Mutating a nanobody against an eel RING-type domain

The target is a RING-type domain-containing protein from Anguilla anguilla, possibly a single domain of it: MHTCSVCRNIMDQPVIAFCCLGIVGCKVCVQNQLQSSNECMKCQRPCSSQSIFEASDLQDRLRLIRQEIQEKF

The starting nanobody (VHH) is: QVQLQESGGGLVQAGGSLRLSCAASGSTSGIIATGWYRQAPGKLRELVAAITSGGSTEYADSVKGRFTISRDNAKNTVYLQMNSLKAEDTAVYYCNALDYAGFRESHYWGQGTQVTVSS

The two are predicted to dock like this:
């Protein structure tokens, strides 16, 4: 699954949460959710914006997918 | 499939140091992060350190300043340097790889290595 569960788009700047070592969504979408909740939306453990980090290798692959979609339109 | 093998555990006196190794083999190109978990008897397993393929690191508050996670890409190995060890660090330590090949999230676990800190 290469889409963000919050915005339903192809993830942009996908982030990993330290609490579960899991991919949670777009950096902006996850940061916005963490403004109103101190819980990880994946594992529901305590989570803060300081406990998420970017999956840069995945970002490169997502850019290639976006390019392929754009070329078909 | 990814296989992980931990090593480097053992018995050490409080204040001492150990370096754990997590060697990855198999289809490792999809690994985007590796973490070290620990579990003491009667306690929940906790993530103590993680490193991404891009080099970003994070630590549990209980180990910050004492533990350092690092990676040797040529050997497909992630290390946990544990300094200033305390009795409360006694646990089985497990490595876990976050794999995202084909945009499918998978976690692979090693079998664990025992760390015992005596006072």
């Amino acid at each position: 699954m290469h889409t963000c569960s919050v915005c339903r788009n192809i993830m942009d700047q996908p982030v990993i949460a330290f609490c579960c070592l899991g991919i949670v969504g777009c950096k902006v979408c996850v940061q916005n959710q963490l403004q109103s909740s101190n819980e990880c939306m994946k594992c529901q453990r305590p989570c803060s914006s300081q406990s998420i980090f970017e999956a840069s290798d995945l970002q490169d692959r997502l850019r290639l997918i976006r390019q392929e979609i754009q070329e078909k339109f | 499939q990814v296989q992980l093998q931990e090593s480097g555990g053992g018995l050490v006196q409080a204040g001492g140091s150990l370096r754990l190794s997590c060697a990855a083999s198999g289809s490792t190109s999809g690994i985007i992060a590796t973490g070290w978990y620990r579990q003491a008897p009667g306690k929940l397993r906790e993530l103590v350190a993680a490193i991404t393929s891009g080099g970003s690191t994070e630590y549990a508050d209980s180990v910050k300043g004492r533990f350092t996670i690092s990676r040797d890409n040529a050997k497909n190995t992630v290390y946990l340097q544990m300094n200033s060890l305390k009795a409360e660090d006694t646990a089985v330590y497990y490595c876990n790889a976050l794999d995202y090949a084909g945009f499918r999230e998978s976690h692979y676990w090693g079998q664990g290595t025992q760390v015992t800190v005596s006072s």

The target site combines strand residues, including Ile16, Leu21, Ile23 and Phe53, with a helix bearing Asp57, Leu58 and Arg61, and loop residues such as Met1, His2, Phe18 and Lys42. Numbering is sequential along each chain, not an antibody scheme. Nothing here is measured: structures and binding effects are all computational predictions. Each step mutates the parent sequence, the best nanobody so far, and is compared with it.

Step 1, A33N/R104G, is predicted to bind much more weakly. Ala33 in CDR1 lightly contacts target Ile16 and Leu21, and Arg104 in CDR3 grazes target Met1. The mutant has no reliable modelled pose. A polar amide may suit that hydrophobic spot poorly, or glycine may loosen the loop.

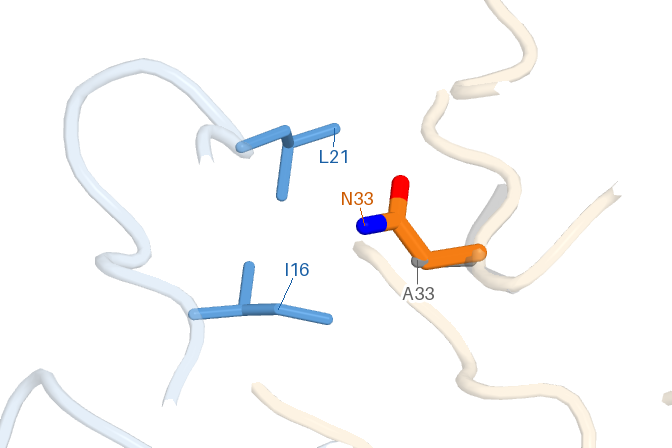
A33N near target Ile16 and Leu21, with the old side chain gray, the new one orange and target residues blue. In every panel, a dashed line is a polar contact in that particular model; the text counts only contacts that most of the models share.

Step 2, S56K/E58R in CDR2, leaves predicted binding about the same. Lys56 stays peripheral. Arg58 keeps the glutamate's packing against target Phe18 and Phe53 and adds hydrogen bonds to the backbone of target Gln50 and Ile52, without evident benefit. The parent sequence stays.

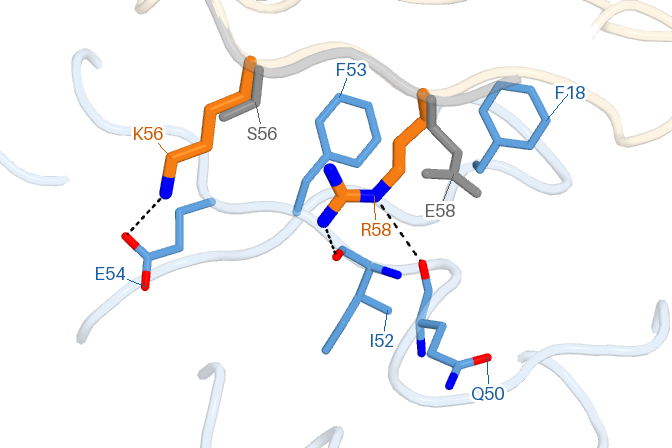
S56K/E58R with target Phe18, Gln50, Ile52, Phe53 and Glu54.

For step 3, L98Q/Y100R in CDR3, the predicted effect is strongly negative. Leu98 lies against target Ile16, Leu21 and Ile23, while Tyr100 covers target Ile23 and Leu58 and hydrogen-bonds to the Met1 backbone. No dependable pose remains, plausibly because an amide and a charge now face an aliphatic surface.

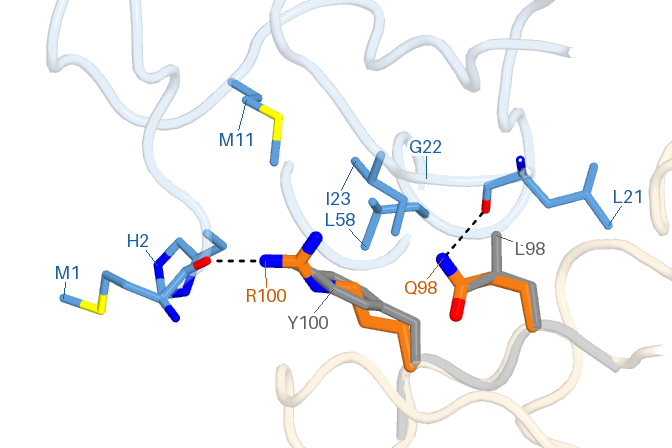
L98Q/Y100R with target Met1, Leu21, Ile23 and Leu58.

Step 4, E58M, is predicted to bind more tightly. Methionine retains the contacts with target Phe18 and Phe53 and also reaches Ser51. A flexible, nonpolar chain probably suits these aromatic rings better than a carboxylate, which is costly to strip of water. This mutant becomes the parent sequence.

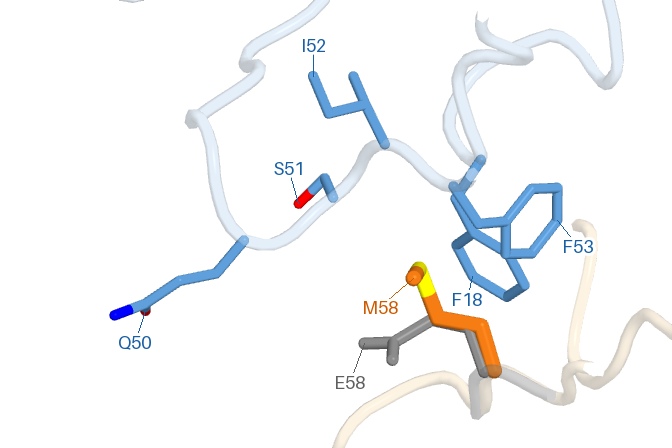
E58M with target Phe18, Ser51 and Phe53.

In step 5, M58F/E105D, predicted binding weakens. Phe58 meets both target phenylalanines but loses Ser51. In CDR3, the shorter Asp105 keeps the salt bridge to target Lys42 but trades a hydrogen bond to the target Ile23 backbone for simple packing. Binder Phe103 also leaves target Leu58 and Arg61. Either mutation could be responsible.

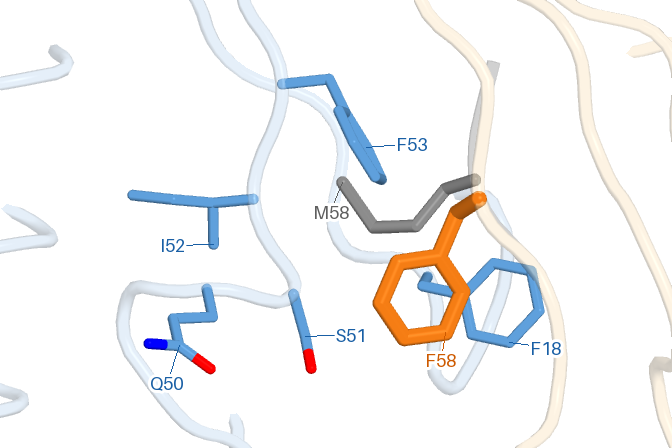
M58F with target Phe18, Ser51 and Phe53.

The predicted effect of step 6, G54P/L98V, is negative. Pro54 in CDR2 rests against target Asp57, which glycine only brushes. The shorter Val98 keeps target Leu21 but no longer reaches Ile16, and binder His107 loses its hydrogen bond to the Leu21 backbone. Reduced coverage of the strands may outweigh the new contact.

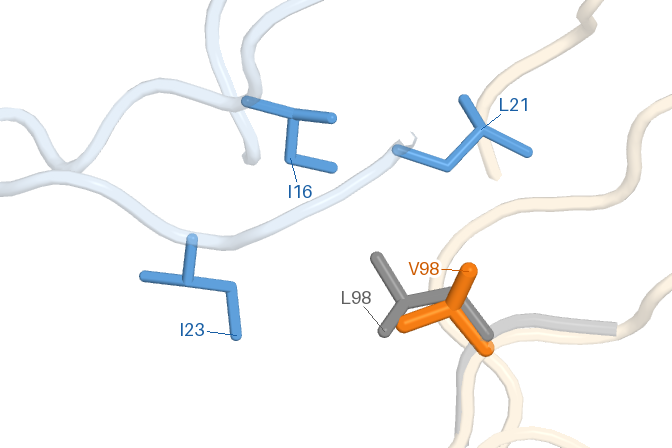
L98V with target Ile16, Leu21 and Ile23.

Step 7, M58Y/N96Q, is predicted to bind more weakly. Tyr58 touches the same target residues as methionine, and Gln96 in CDR3 makes fuller contact with target Leu21. However, binder Leu47, in the framework, and His107 both stop packing against Leu21, suggesting that the fit around it is disturbed.

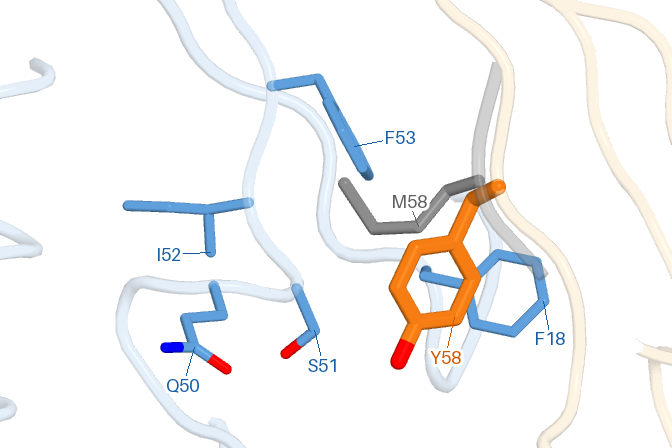
M58Y with target Phe18, Ser51 and Phe53.

With M58S/H107S, step 8 gives a negative predicted effect. Ser58 keeps only target Phe18. Ser107 in CDR3 loses both the packing and the backbone hydrogen bond that histidine makes with target Leu21. Both serines seem too short for these roles, despite some contacts gained elsewhere.

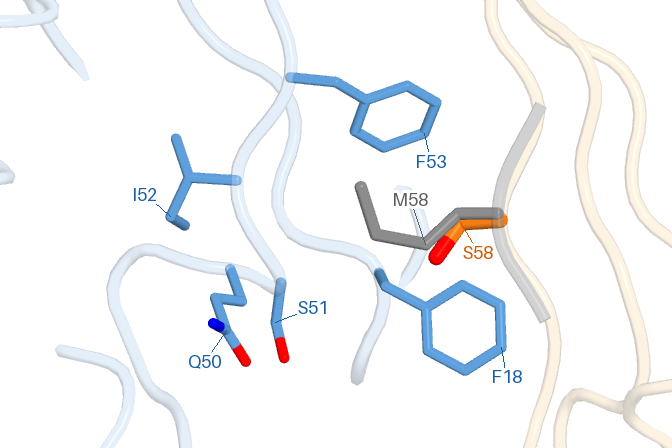
M58S with target Phe18, Ser51 and Phe53.

Step 9, S53H/Y100M, makes little difference to predicted binding. His53 in CDR2 preserves the hydrogen bond to target Asp57 and adds packing. Met100 still covers target Ile23 and Leu58, and a backbone hydrogen bond to target Arg61 replaces the one to Met1. The tyrosine ring appears dispensable here, but neither mutation is kept.

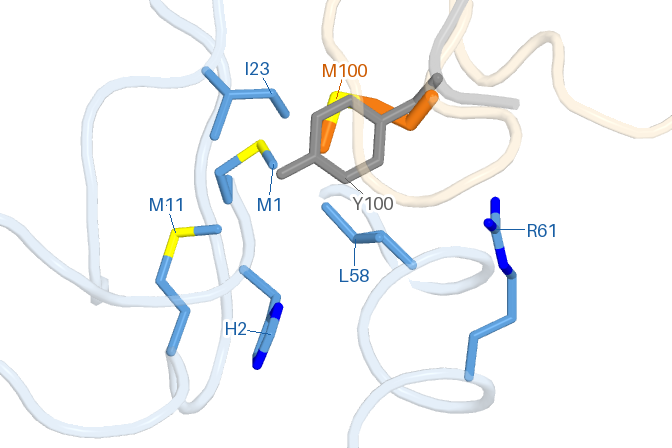
Y100M with target Met1, Ile23, Leu58 and Arg61.

Step 10, L98M/Y100L, is predicted to bind more weakly. Met98 adds target Ile23 to the Ile16 and Leu21 that leucine contacts in the current parent sequence, while binder Ile32 loses Ile23. Leu100 retains tyrosine's packing without its hydrogen bond to target Met1. These modest shifts do not clearly explain the result.

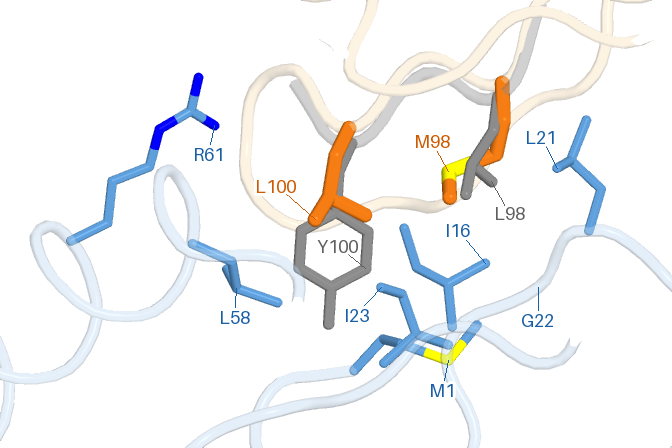
L98M/Y100L with target Met1, Ile16, Leu21, Ile23 and Leu58.

Predicted binding also weakens in step 11, L98F/F103E. Phe98 moves off target Ile16 toward Gly22 and Ile23. In CDR3, Phe103 lies against target His2, Leu58, Arg61, Leu62 and Ile65, whereas Glu103 touches only Met1. A charge may be unwelcome beside this largely hydrophobic helix face, or the ring at 98 may fit poorly.

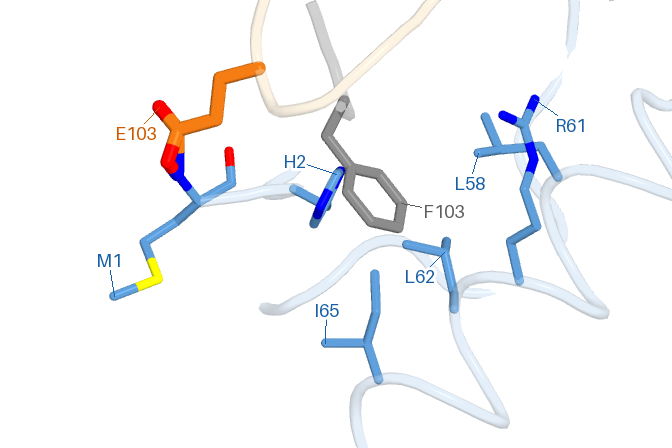
F103E with target Met1, His2, Leu58, Arg61, Leu62 and Ile65.

Step 12, T34I/T57Y, has essentially no predicted effect and is not carried forward. Before and after, CDR1 position 34 only grazes target Leu21 and CDR2 position 57 only grazes target Phe53, so the added bulk finds little to engage.

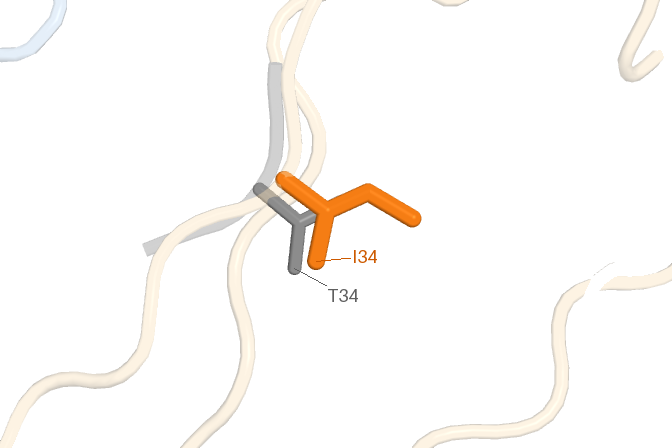
T34I, with no target residue near enough to be drawn.

For step 13, M58Y/Y59M in CDR2, the predicted effect is negative. Tyr58 misses target Ser51 this time, and Met59 loses tyrosine's faint contact with target Phe18. Binder Leu47 and Thr52 part from target Leu21 and Phe53, respectively. A rigid ring at 58 may displace its neighbours, though it is never tested alone.

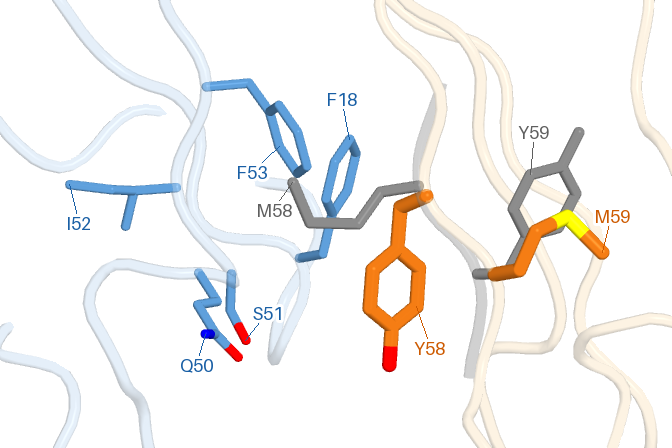
M58Y/Y59M with target Phe18, Ser51 and Phe53.

Step 14, Y100S/F103G, is predicted to bind more tightly. Ser100 gives up target Ile23 but keeps Leu58, and hydrogen-bonds to target Arg61 and, through the backbone, His2. Gly103 abandons the helix packing and makes a backbone-to-backbone hydrogen bond with target Met1. Elsewhere, binder Ile32 gains target Leu58, Ser56 gains target Phe53, and Met58 gains target Ile52. Removing both rings may let the nanobody settle more closely. The pair enters the parent sequence, with the credit undivided.

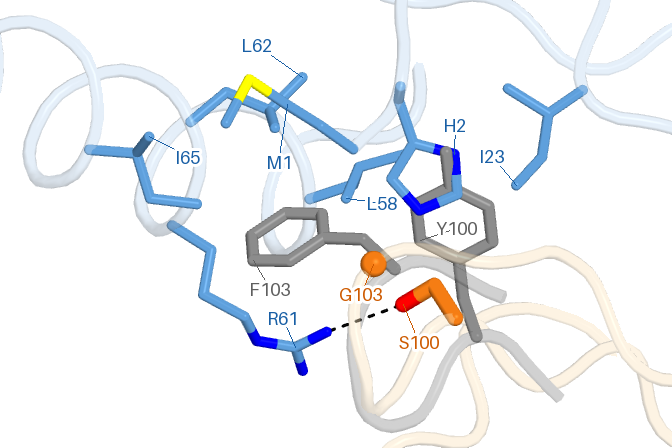
Y100S/F103G with target Met1, His2, Ile23, Leu58 and Arg61.

In step 15, G30F/I32Y in CDR1, the predicted effect is positive. Phe30 lies against target Arg61, which glycine hardly reaches; aromatic rings often pair well with arginine. Tyr32 trades isoleucine's contacts with target Ile16 and Ile23 for Asp57, keeping Leu58. Binder Ala33 gains target Leu21 and Ala50 gains target Phe53, while Ser100 bonds to target His2 through its side chain and releases Arg61. CDR1 seems to take over part of the helix vacated by CDR3. Both mutations join the parent sequence.

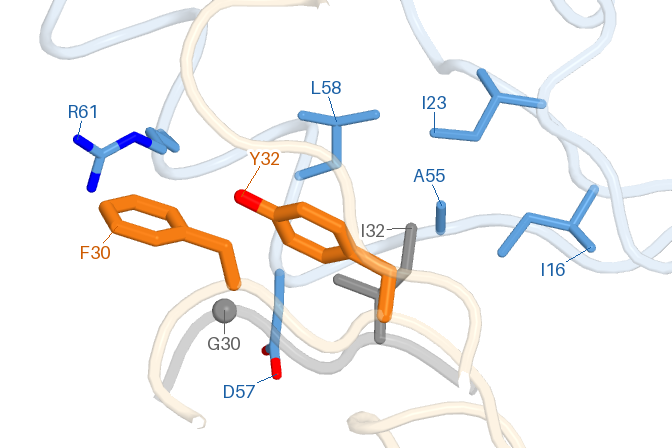
G30F/I32Y with target Ile16, Ile23, Asp57, Leu58 and Arg61.

Step 16, T52I/E105M, is predicted to bind far more weakly, and its pose is uncertain. In the parent sequence, Thr52 in CDR2 contacts target Phe53, and Glu105 bonds to target Lys42 and the Ile23 backbone. Methionine cannot replace that carboxylate, a likely cost, although the larger Ile52 could also crowd the site.

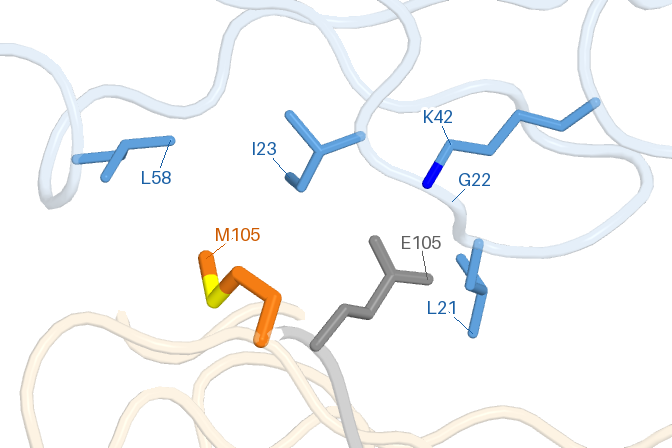
E105M with target Ile23 and Lys42.

Step 17, S56K/M58A, lowers predicted binding. Lys56 makes no lasting target contact where serine brushes target Phe53. Ala58 still touches the target phenylalanines but not Ser51 or Ile52, and binder Ala50 and Thr52 both lose Phe53. Since S56K is part of the neutral step 2, the shortening at 58 is the likelier cause.

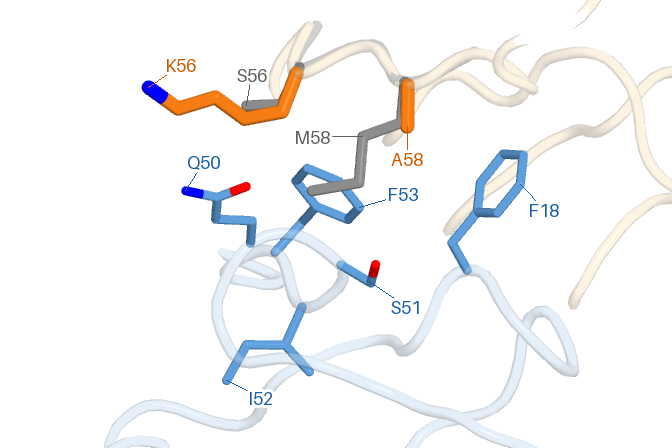
S56K/M58A with target Phe18, Ser51, Ile52 and Phe53.

The predicted effect of step 18, M58R/G103A, is negative. Arg58 again hydrogen-bonds to the backbone of target Gln50 and Ile52 but lacks methionine's packing against Ser51 and Ile52. Ala103 remains marginal, and binder Gly102 loses its backbone hydrogen bond with target Met1, though CDR3 gains bonds to target Arg61. Arginine roughly matching glutamate in step 2 is consistent with its trailing methionine here, but the alanine may also constrain the loop.

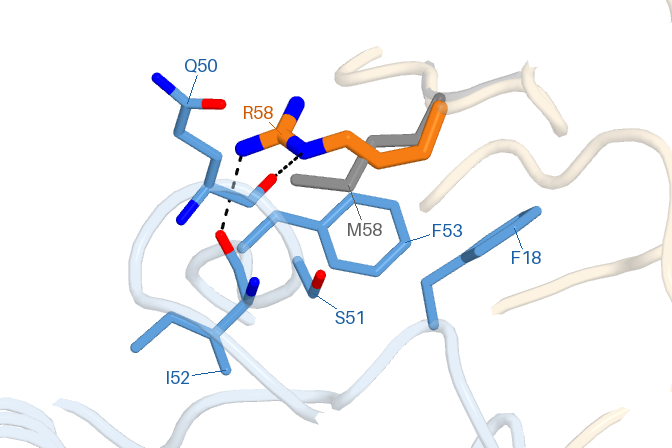
M58R with target Phe18, Gln50, Ser51, Ile52 and Phe53.

Step 19, Y32L/S100M, is predicted to bind more weakly. Leu32 exchanges target Asp57 for Ile23, and Met100 exchanges the hydrogen bond to target His2 for packing on Ile23 and Leu58. Binder Gly102 and Glu105 lose their hydrogen bonds to the backbone of target Met1 and Ile23. Both new side chains occupy the same patch, perhaps crowding out these polar contacts.

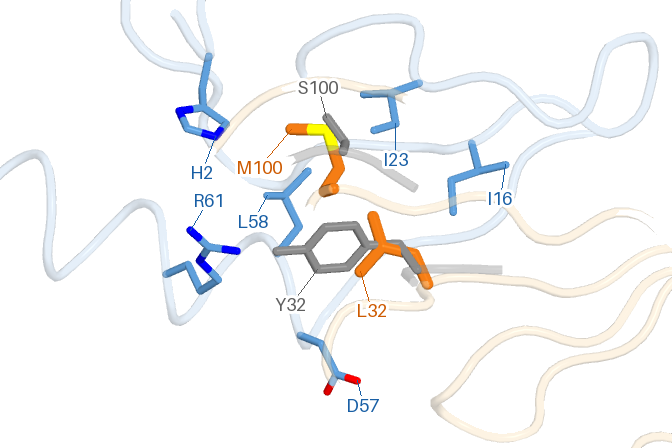
Y32L/S100M with target His2, Ile23, Asp57 and Leu58.

The best design comes from step 15 and carries G30F/I32Y/E58M/Y100S/F103G. It is predicted to bind much more tightly than the start, with a confidently modelled interface: QVQLQESGGGLVQAGGSLRLSCAASGSTSFIYATGWYRQAPGKLRELVAAITSGGSTMYADSVKGRFTISRDNAKNTVYLQMNSLKAEDTAVYYCNALDSAGGRESHYWGQGTQVTVSS

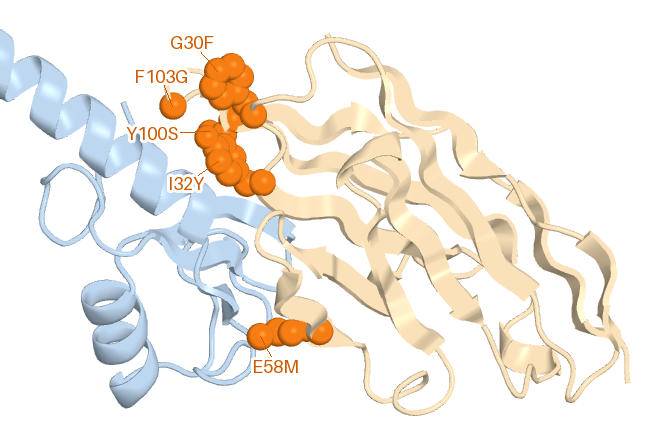
The final complex, with the target pale blue, the binder pale orange and side chains that differ from the start as orange spheres.

For this target, the predictions favor a long, flexible, nonpolar side chain at binder position 58, against target Phe18, Ser51, Ile52 and Phe53. Methionine there is the only gain traced to a single mutation. They favor aromatics at binder 30 and 32 against the target helix, together with a small polar Ser100 and a glycine at 103, which appear to let CDR3 hydrogen-bond to the target's N-terminus.

The predictions also favor retaining binder Leu98 on target Ile16 and Ile23, binder Ala33, Leu47 and His107 around target Leu21, and binder Ala50 and Thr52 by target Phe53. The polar anchors to preserve are a hydrogen-bonding residue at binder 53 for target Asp57, and Glu105, whose charge and length serve target Lys42 and the Ile23 backbone. The changes to avoid, all inferred from paired mutations, are polar or charged groups against the aliphatic strands, rings or very short side chains at 58, replacement of Leu98, and loss of the carboxylate at 105.